# Reshaping a nanobody against a cupin domain protein

The starting design is a 122-residue nanobody that meets its target, a cupin domain-containing protein from Actinomycetes, with all three binding loops. CDR3 runs alongside a target loop, while CDR1 and CDR2 gather around a short helix and its neighbours.

Target sequence, possibly one domain of the full protein: MHHPGYDIHHDPLFTTLQTMDLRALADRVDHPWHNQTLTRVGDVLIRLGVMQGEYHWHAHAGQDEFFLVLDGLFRIELDGADTVELRPWQGFTVPARMRHRPVAPVRSTVVMIERADVTPTGD

Starting nanobody: EVQLQASGGGLVQAGGSLRLSCAASGSTFRFISTAWYRQSPGKERELVAKSFNGRTTYADSVKGRFTISNDAAKNTVDLQMNSLKPEDTAVYYCNALLRIFRGRLGWTGDVWGQGTQVTVSS

In silico complex, binder last:
Amino acid sequence: MHHPGYDIHHDPLFTTLQTMDLRALADRVDHPWHNQTLTRVGDVLIRLGVMQGEYHWHAHAGQDEFFLVLDGLFRIELDGADTVELRPWQGFTVPARMRHRPVAPVRSTVVMIERADVTPTGD
Amino acid sequence: EVQLQASGGGLVQAGGSLRLSCAASGSTFRFISTAWYRQSPGKERELVAKSFNGRTTYADSVKGRFTISNDAAKNTVDLQMNSLKPEDTAVYYCNALLRIFRGRLGWTGDVWGQGTQVTVSS
């Protein structure tokens, strides 16, 4: 169908000792599928999603991905399981290597938490 | 605290141009998002132009005529207004979402400037 692509910003917007106003940030978004790294906590990234529409099926080889819905309605289609539906204040973790597909039937604000990638050649 | 000061308004003939500038001063800060709004008599304040993450958005009534830009050297947000029409007459307000720093601490601030009058005569 028509999907204008993804608007993904990988560099952390905030450092330590900074308060964040996620609603103010989300209110500035006018792209249908926006993903912004907010900050890094140790080896973990915290990201803000403002999303409506459908992502592609994918999996993350080396990391779990946590989703927390702040507003809207967010679905996670899973390979080999029923679709999970998340309302505000509900969260869910997709384990590493599980194929999944995020779907936001209405404009939704989501926090995502996952490990920062290290070098793919080894640690 | 960060303050925004808008300038560059004035009286201009239809078809003319003006450049509005919005200067930020006060605490150490960095822009996250910038915007210009306007309010005509008897109307609600409306978005004119917005910049966020390298993406710009314009009201339909000003597309192709107005351009929002940042000047990093001057710490300003500018609005270039070309081909002005009488219906562009309004008070123009700048707005910014900022990262504000105080010593080791910081926060997000949503800050508005005072308005600057733009009047476009026939």

Numbering is sequential along each chain, with no antibody scheme. The binder's G106 forms backbone hydrogen bonds with target L17 and T19. The target helix presents R28 to binder S33, F52, N95, L97 and D110, while binder K50 and T57 engage target D30.

All structures and outcomes here are model predictions, untested by experiment. Each round modifies the best design so far, the incumbent.

## Round 1: L97Y and R99Y

Two CDR3 residues become tyrosine. L97 rests against target A24, L25 and R28, while R99 touches target F14 and hydrogen-bonds to target Q18 and the L13 backbone.

Grafting the pair onto the starting design loosens its predicted grip. No reliable pose emerges. The rings may be too bulky, but neither can be blamed individually.

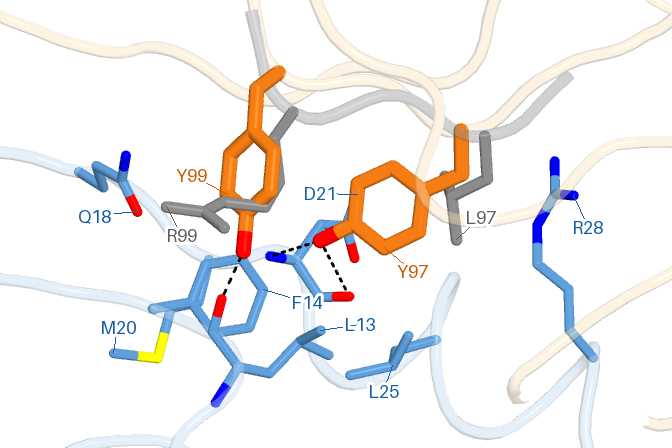
L97Y and R99Y near target L13, F14, Q18, L25 and R28, with old side chains gray, new ones orange and target residues blue. Throughout, dashed lines are the polar contacts of just the one model drawn; the text counts only contacts that most of the models share.

## Round 2: N53T and W107L

In CDR2, N53 touches target H9 and hydrogen-bonds to target Q36. In CDR3, W107 only grazes target T19.

This variant's modelled grip is tighter than before, and it becomes the incumbent. T53 keeps the histidine contact but drops the hydrogen bond, and L107 remains peripheral. Binder T108 gains a backbone hydrogen bond to target T19 and binder F52 reaches target L25, though a few other contacts fade. The loops may settle better overall, with either substitution responsible.

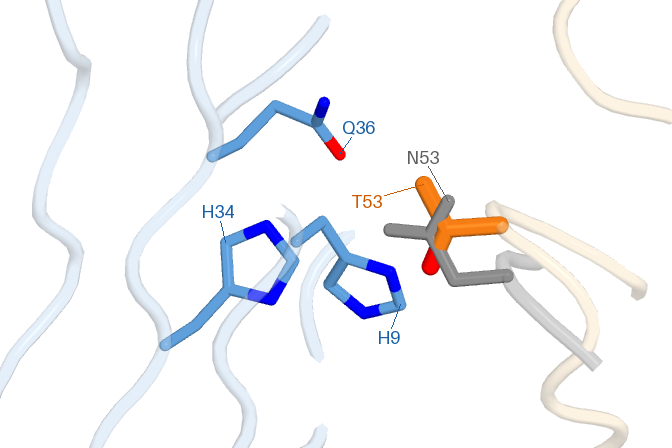
N53T beside target H9, H34 and Q36.

## Round 3: L97Y and T108I

Both substitutions fall in CDR3, where L97 lies against target A24 and L25, and T108 hydrogen-bonds with target T19.

Predicted binding goes down, and the variant has no dependable pose. A second setback involving Y97 suggests limited room beside the helix, although losing the threonine hydroxyl could also matter.

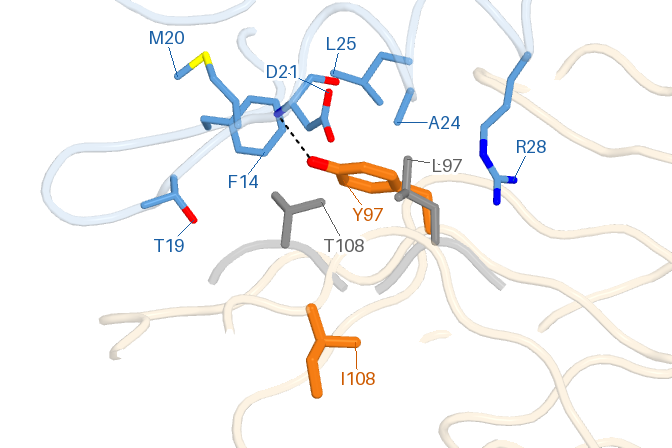
L97Y and T108I among target residues including T19, D21, A24, L25 and R28.

## Round 4: L105D

CDR3's L105, which leans on target L17, becomes aspartate.

The binder with L105D is predicted to underperform the incumbent by a wide margin. Its placement is uncertain, but the likely cost is trading a hydrophobic contact between leucines for a charge that prefers water.

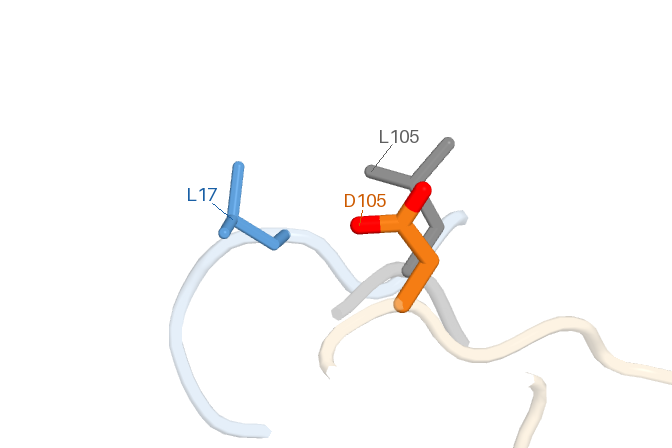
L105D next to target L17.

## Round 5: S33N

In CDR1, S33 touches and hydrogen-bonds to target R28. Asparagine is also polar, but larger.

The expectation is that S33N greatly weakens binding. With no trustworthy pose to inspect, crowding around the target arginine is a plausible explanation.

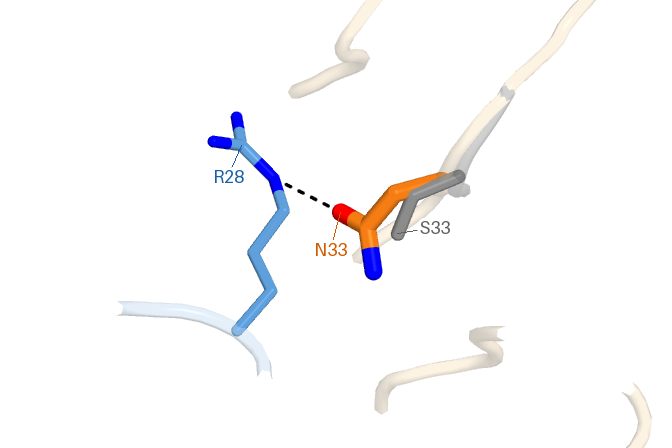
S33N next to target R28.

## Round 6: I32V and G106N

CDR1's I32 brushes target F14 and L25. CDR3's G106 pairs its backbone with those of target L17 and T19.

Adding both substitutions sharply loosens the computed grip and leaves the pose unresolved. Glycine may suit such a close backbone approach, though this round cannot separate the two changes.

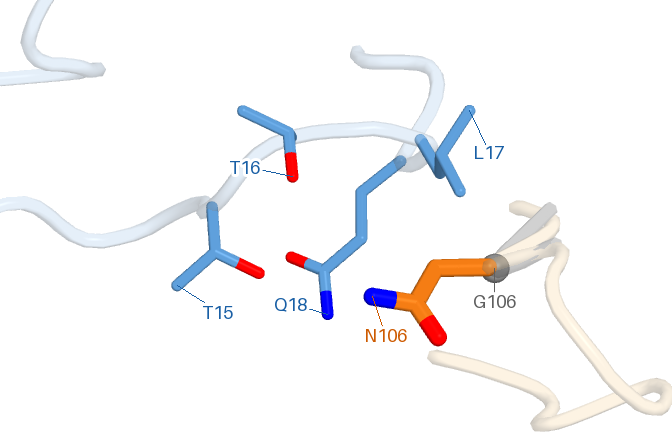
G106N, laid onto the earlier design's pose, beside target T15, T16, L17 and Q18.

## Round 7: S33T and K50L

Binder S33 hydrogen-bonds to target R28. In CDR2, K50 bonds to that arginine's backbone and forms a salt bridge with target D30.

This variant's predicted grip is far looser than before, with no convincing pose. Leucine cannot make either of lysine's polar interactions, and threonine may add crowding, so both are suspects.

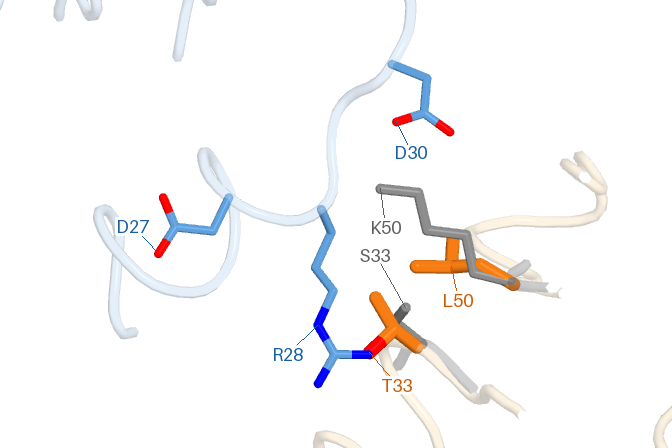
K50L and S33T, laid onto the earlier design's pose, near target D27, R28 and D30.

## Round 8: K50R

The same lysine, linked to target D30 and the target R28 backbone, now becomes arginine.

Modelled binding goes up, and K50R joins the incumbent. R50 keeps the salt bridge and lies against target R28 despite their like charges. Binder S33 loses its hold on that residue, while binder T53 gains contact with target H34. Arginines can stack their flat ends, and the nearby aspartate may offset the repulsion here.

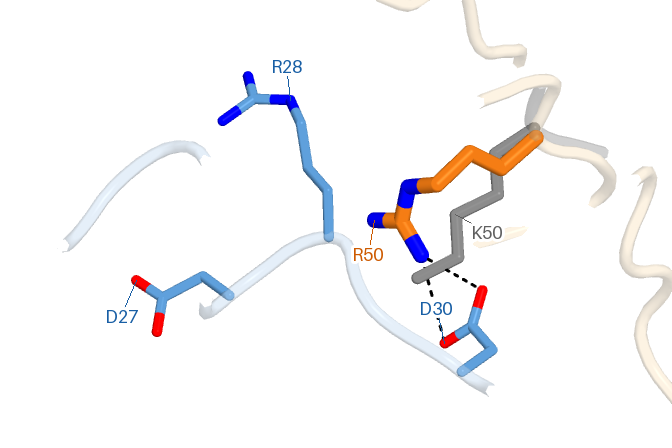
K50R beside target D27, R28 and D30.

## Round 9: I32V and G106S

In the new incumbent, I32 contacts target F14, and G106 still pairs with target L17 and T19.

The binder with these substitutions falls far short of the incumbent in predicted binding. S106 preserves the backbone bonds, but V32 merely skims target L25, and binder R99 loses its hydrogen bond to target Q18. A poorer hold on the target loop may be the cause.

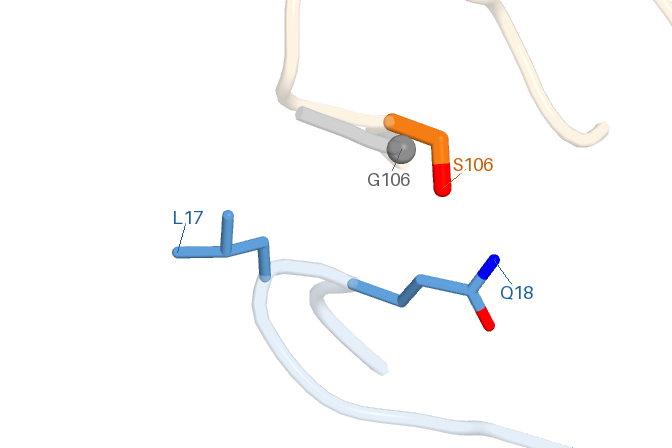
G106S beside target L17 and Q18.

## Round 10: G106T

Here only binder G106 changes, putting a branched side chain at the backbone pairing with target L17 and T19.

The calculations suggest that G106T weakens binding. The pairing survives and T106 touches target Q18, but binder R99 gives up its packing against target F14 and Q18 and meets target L13 instead. The added side chain may be displacing that arginine.

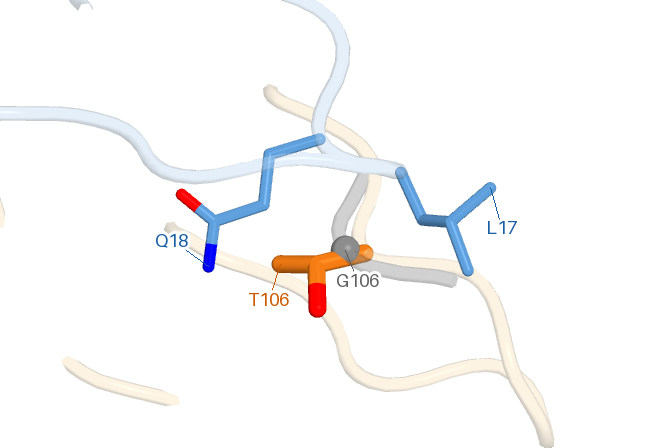
G106T beside target L17 and Q18.

## Round 11: S33L and L105M

Binder S33 now makes only glancing contact with target R28, while binder L105 still sits against target L17.

Grafting these onto the incumbent greatly loosens its predicted grip, and no clear pose results. Methionine is a fairly conservative replacement, so suspicion falls on the extra bulk at position 33, although neither change is isolated.

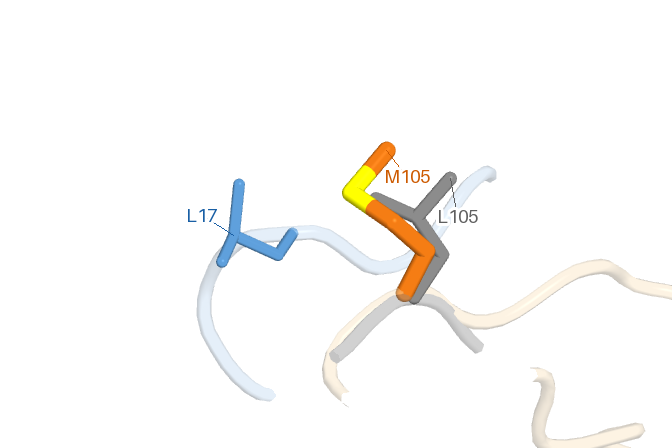
L105M next to target L17.

## Round 12: G106S

Serine replaces binder G106, the backbone partner of target L17 and T19, with no accompanying substitution.

The G106S variant's computed grip is looser than before. The backbone bonds persist and binder R55 gains contact with target D7, but binder R99 loses its contact with target F14 and its hydrogen bond to target Q18. Even a small side chain seems to disturb this patch.

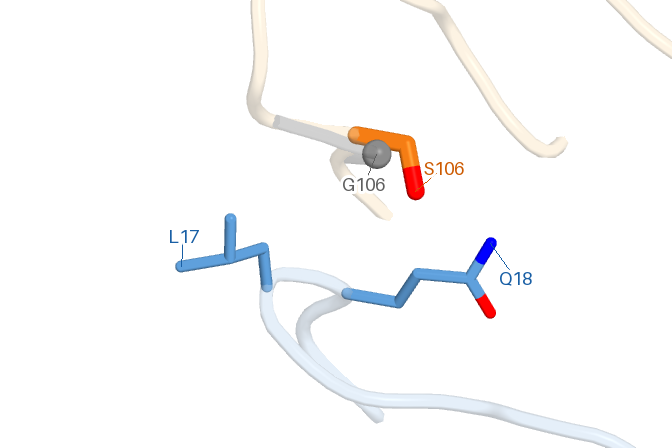
G106S with target L17 and Q18.

## Round 13: I32V and R99L

Binder I32 touches target F14. Binder R99 lies across target F14 and Q18, hydrogen-bonding to the latter and to the target L13 backbone.

Predicted binding rises, and both substitutions are carried forward. L99 keeps the two packing contacts, V32 lightly brushes target L13 and L25, and CDR1's R30 takes over the bond to the target L13 backbone. Leucine may cover this patch more economically than a flexible, charged arginine, but the credit belongs to the pair.

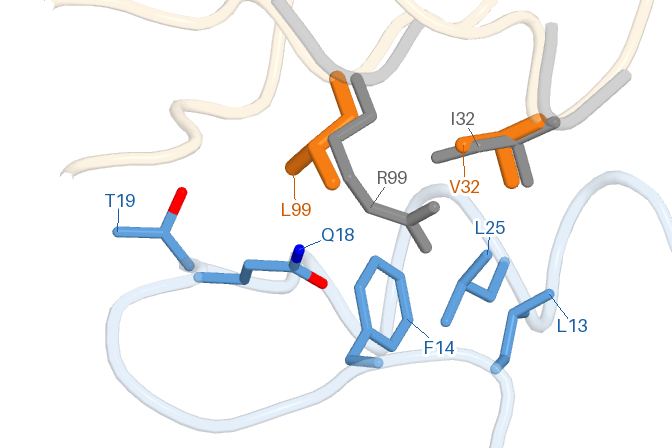
R99L and I32V near target L13, F14, Q18, T19 and L25.

## Round 14: R30D and T53N

Binder R30, newly bonded to the target L13 backbone, reverses its charge. Binder T53, which touches target H9 and H34, reverts to asparagine.

This binder is predicted to underperform the incumbent. Its new aspartate finds no lasting contact, while N53 touches target H9 and recovers the bond to target Q36. Binder T108 also loses a bond to target T19. Releasing the target loop may outweigh the recovered bond, or the reversion may itself be costly.

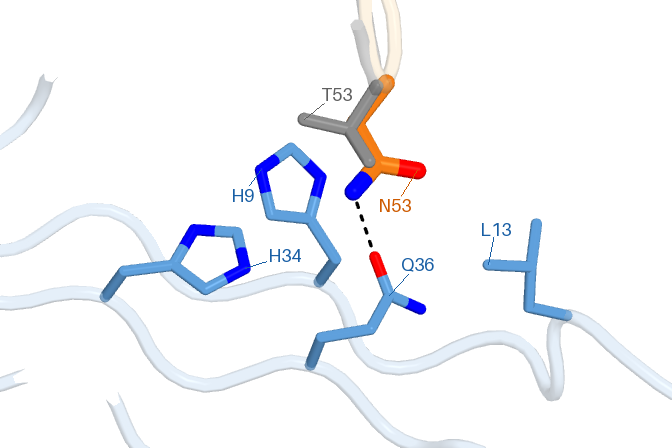
T53N with target H9, L13, H34 and Q36.

## Round 15: F29E and G106S

CDR1's F29 has no consistent contact with the target, while binder G106 maintains its pairing with target L17 and T19.

The expectation is that these substitutions leave binding about unchanged, so the incumbent stays. Binder E29 and R30 both hydrogen-bond to target Q18, which S106 also touches while keeping the pairing. However, binder R104 leaves target L17, and binder T108 loses bonds to target T19. The gains and losses may roughly cancel.

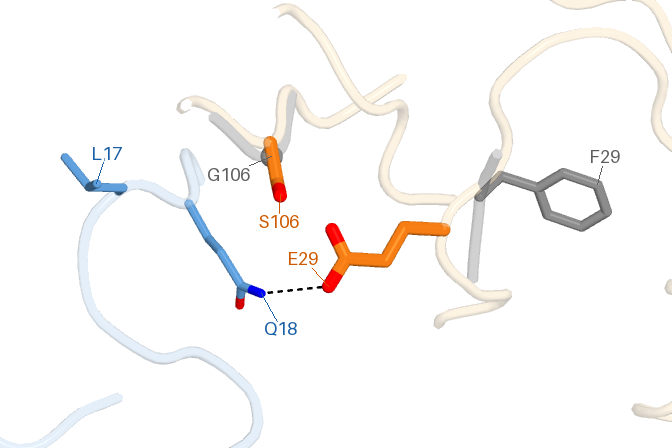
G106S and F29E near target L17 and Q18.

## Round 16: F101S and G106S

Two CDR3 residues become serine: F101, which just reaches target Q18, and G106, paired with target L17 and T19.

Adding them to the incumbent loosens its modelled grip. S101 makes no stable contact. S106 keeps the pairing and touches target Q18, but binder R104 and T108 suffer the same losses as in the previous round, apparently with little compensation.

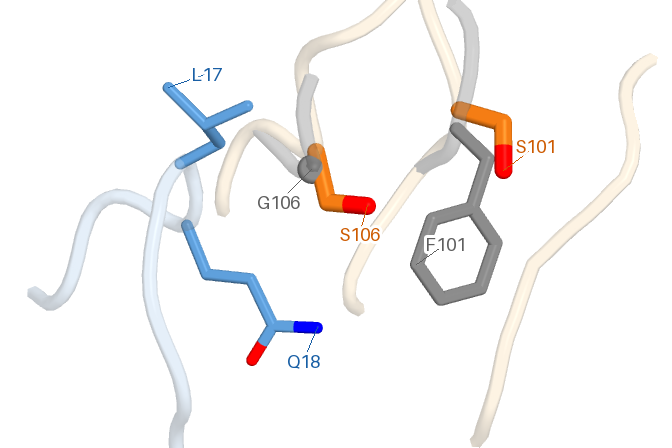
G106S and F101S near target L17 and Q18.

## Round 17: T28I and G106S

CDR1's T28, which has no persistent target contact, becomes isoleucine. Binder G106, opposite target L17 and T19, again becomes serine.

This variant's predicted grip is much looser than before. I28 stays unengaged, and S106 keeps the pairing and touches target Q18. Binder R104 loses target L17, and binder T108 drops a bond to target T19. These contacts do not explain why the decline is so large.

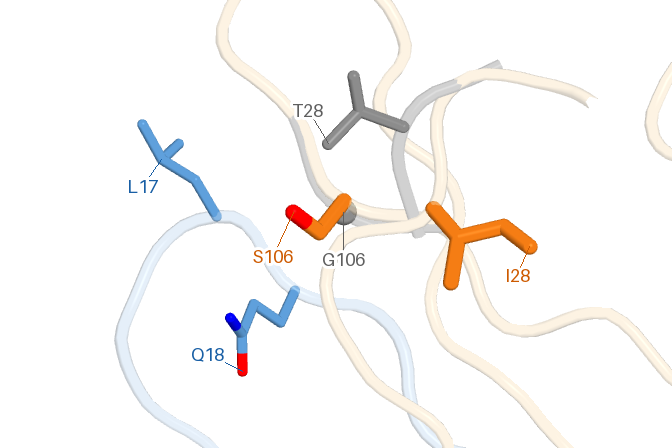
G106S and T28I with target L17 and Q18.

## What this target wants from a binder

The best design comes from round 13 and carries I32V, K50R, N53T, R99L and W107L. It is predicted to bind far better than the start, with moderate confidence in its modelled interface.

Final nanobody: EVQLQASGGGLVQAGGSLRLSCAASGSTFRFVSTAWYRQSPGKERELVARSFTGRTTYADSVKGRFTISNDAAKNTVDLQMNSLKPEDTAVYYCNALLLIFRGRLGLTGDVWGQGTQVTVSS

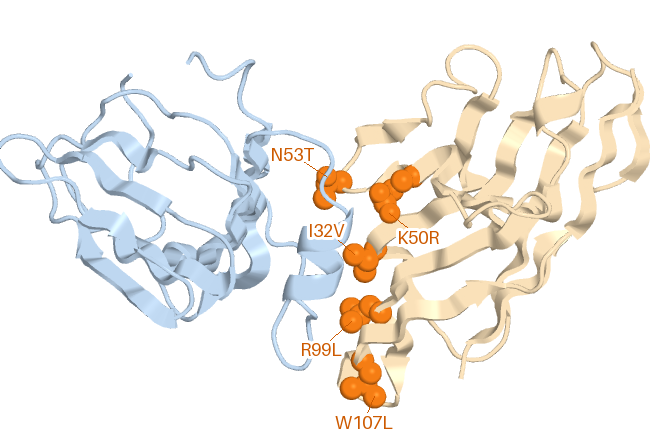
The final complex, with the target pale blue, the binder pale orange and side chains that differ from the start as orange spheres.

Along the target loop, the predictions favor backbone pairing with target L17 and T19 through a glycine at binder position 106, supported by hydrophobic L105 and hydrogen-bonding T108. Target F14 and Q18 accept a leucine at binder position 99, tested together with V32, while binder R30 bonds to the target L13 backbone.

Around the helix, they favor a positive side chain at binder position 50, with arginine ahead of lysine, to meet target D30. Binder F52 and L97 provide hydrophobic cover, while binder N95 and D110 give target R28 polar partners. A compact threonine at binder position 53, introduced alongside L107, fits against target H9 and H34.

The predictions argue against enlarging binder S33, putting aspartate at 105 or, less certainly, putting tyrosine at 97. They also discourage replacing G106: no variant that does so improves on its incumbent, even when the backbone hydrogen bonds remain intact.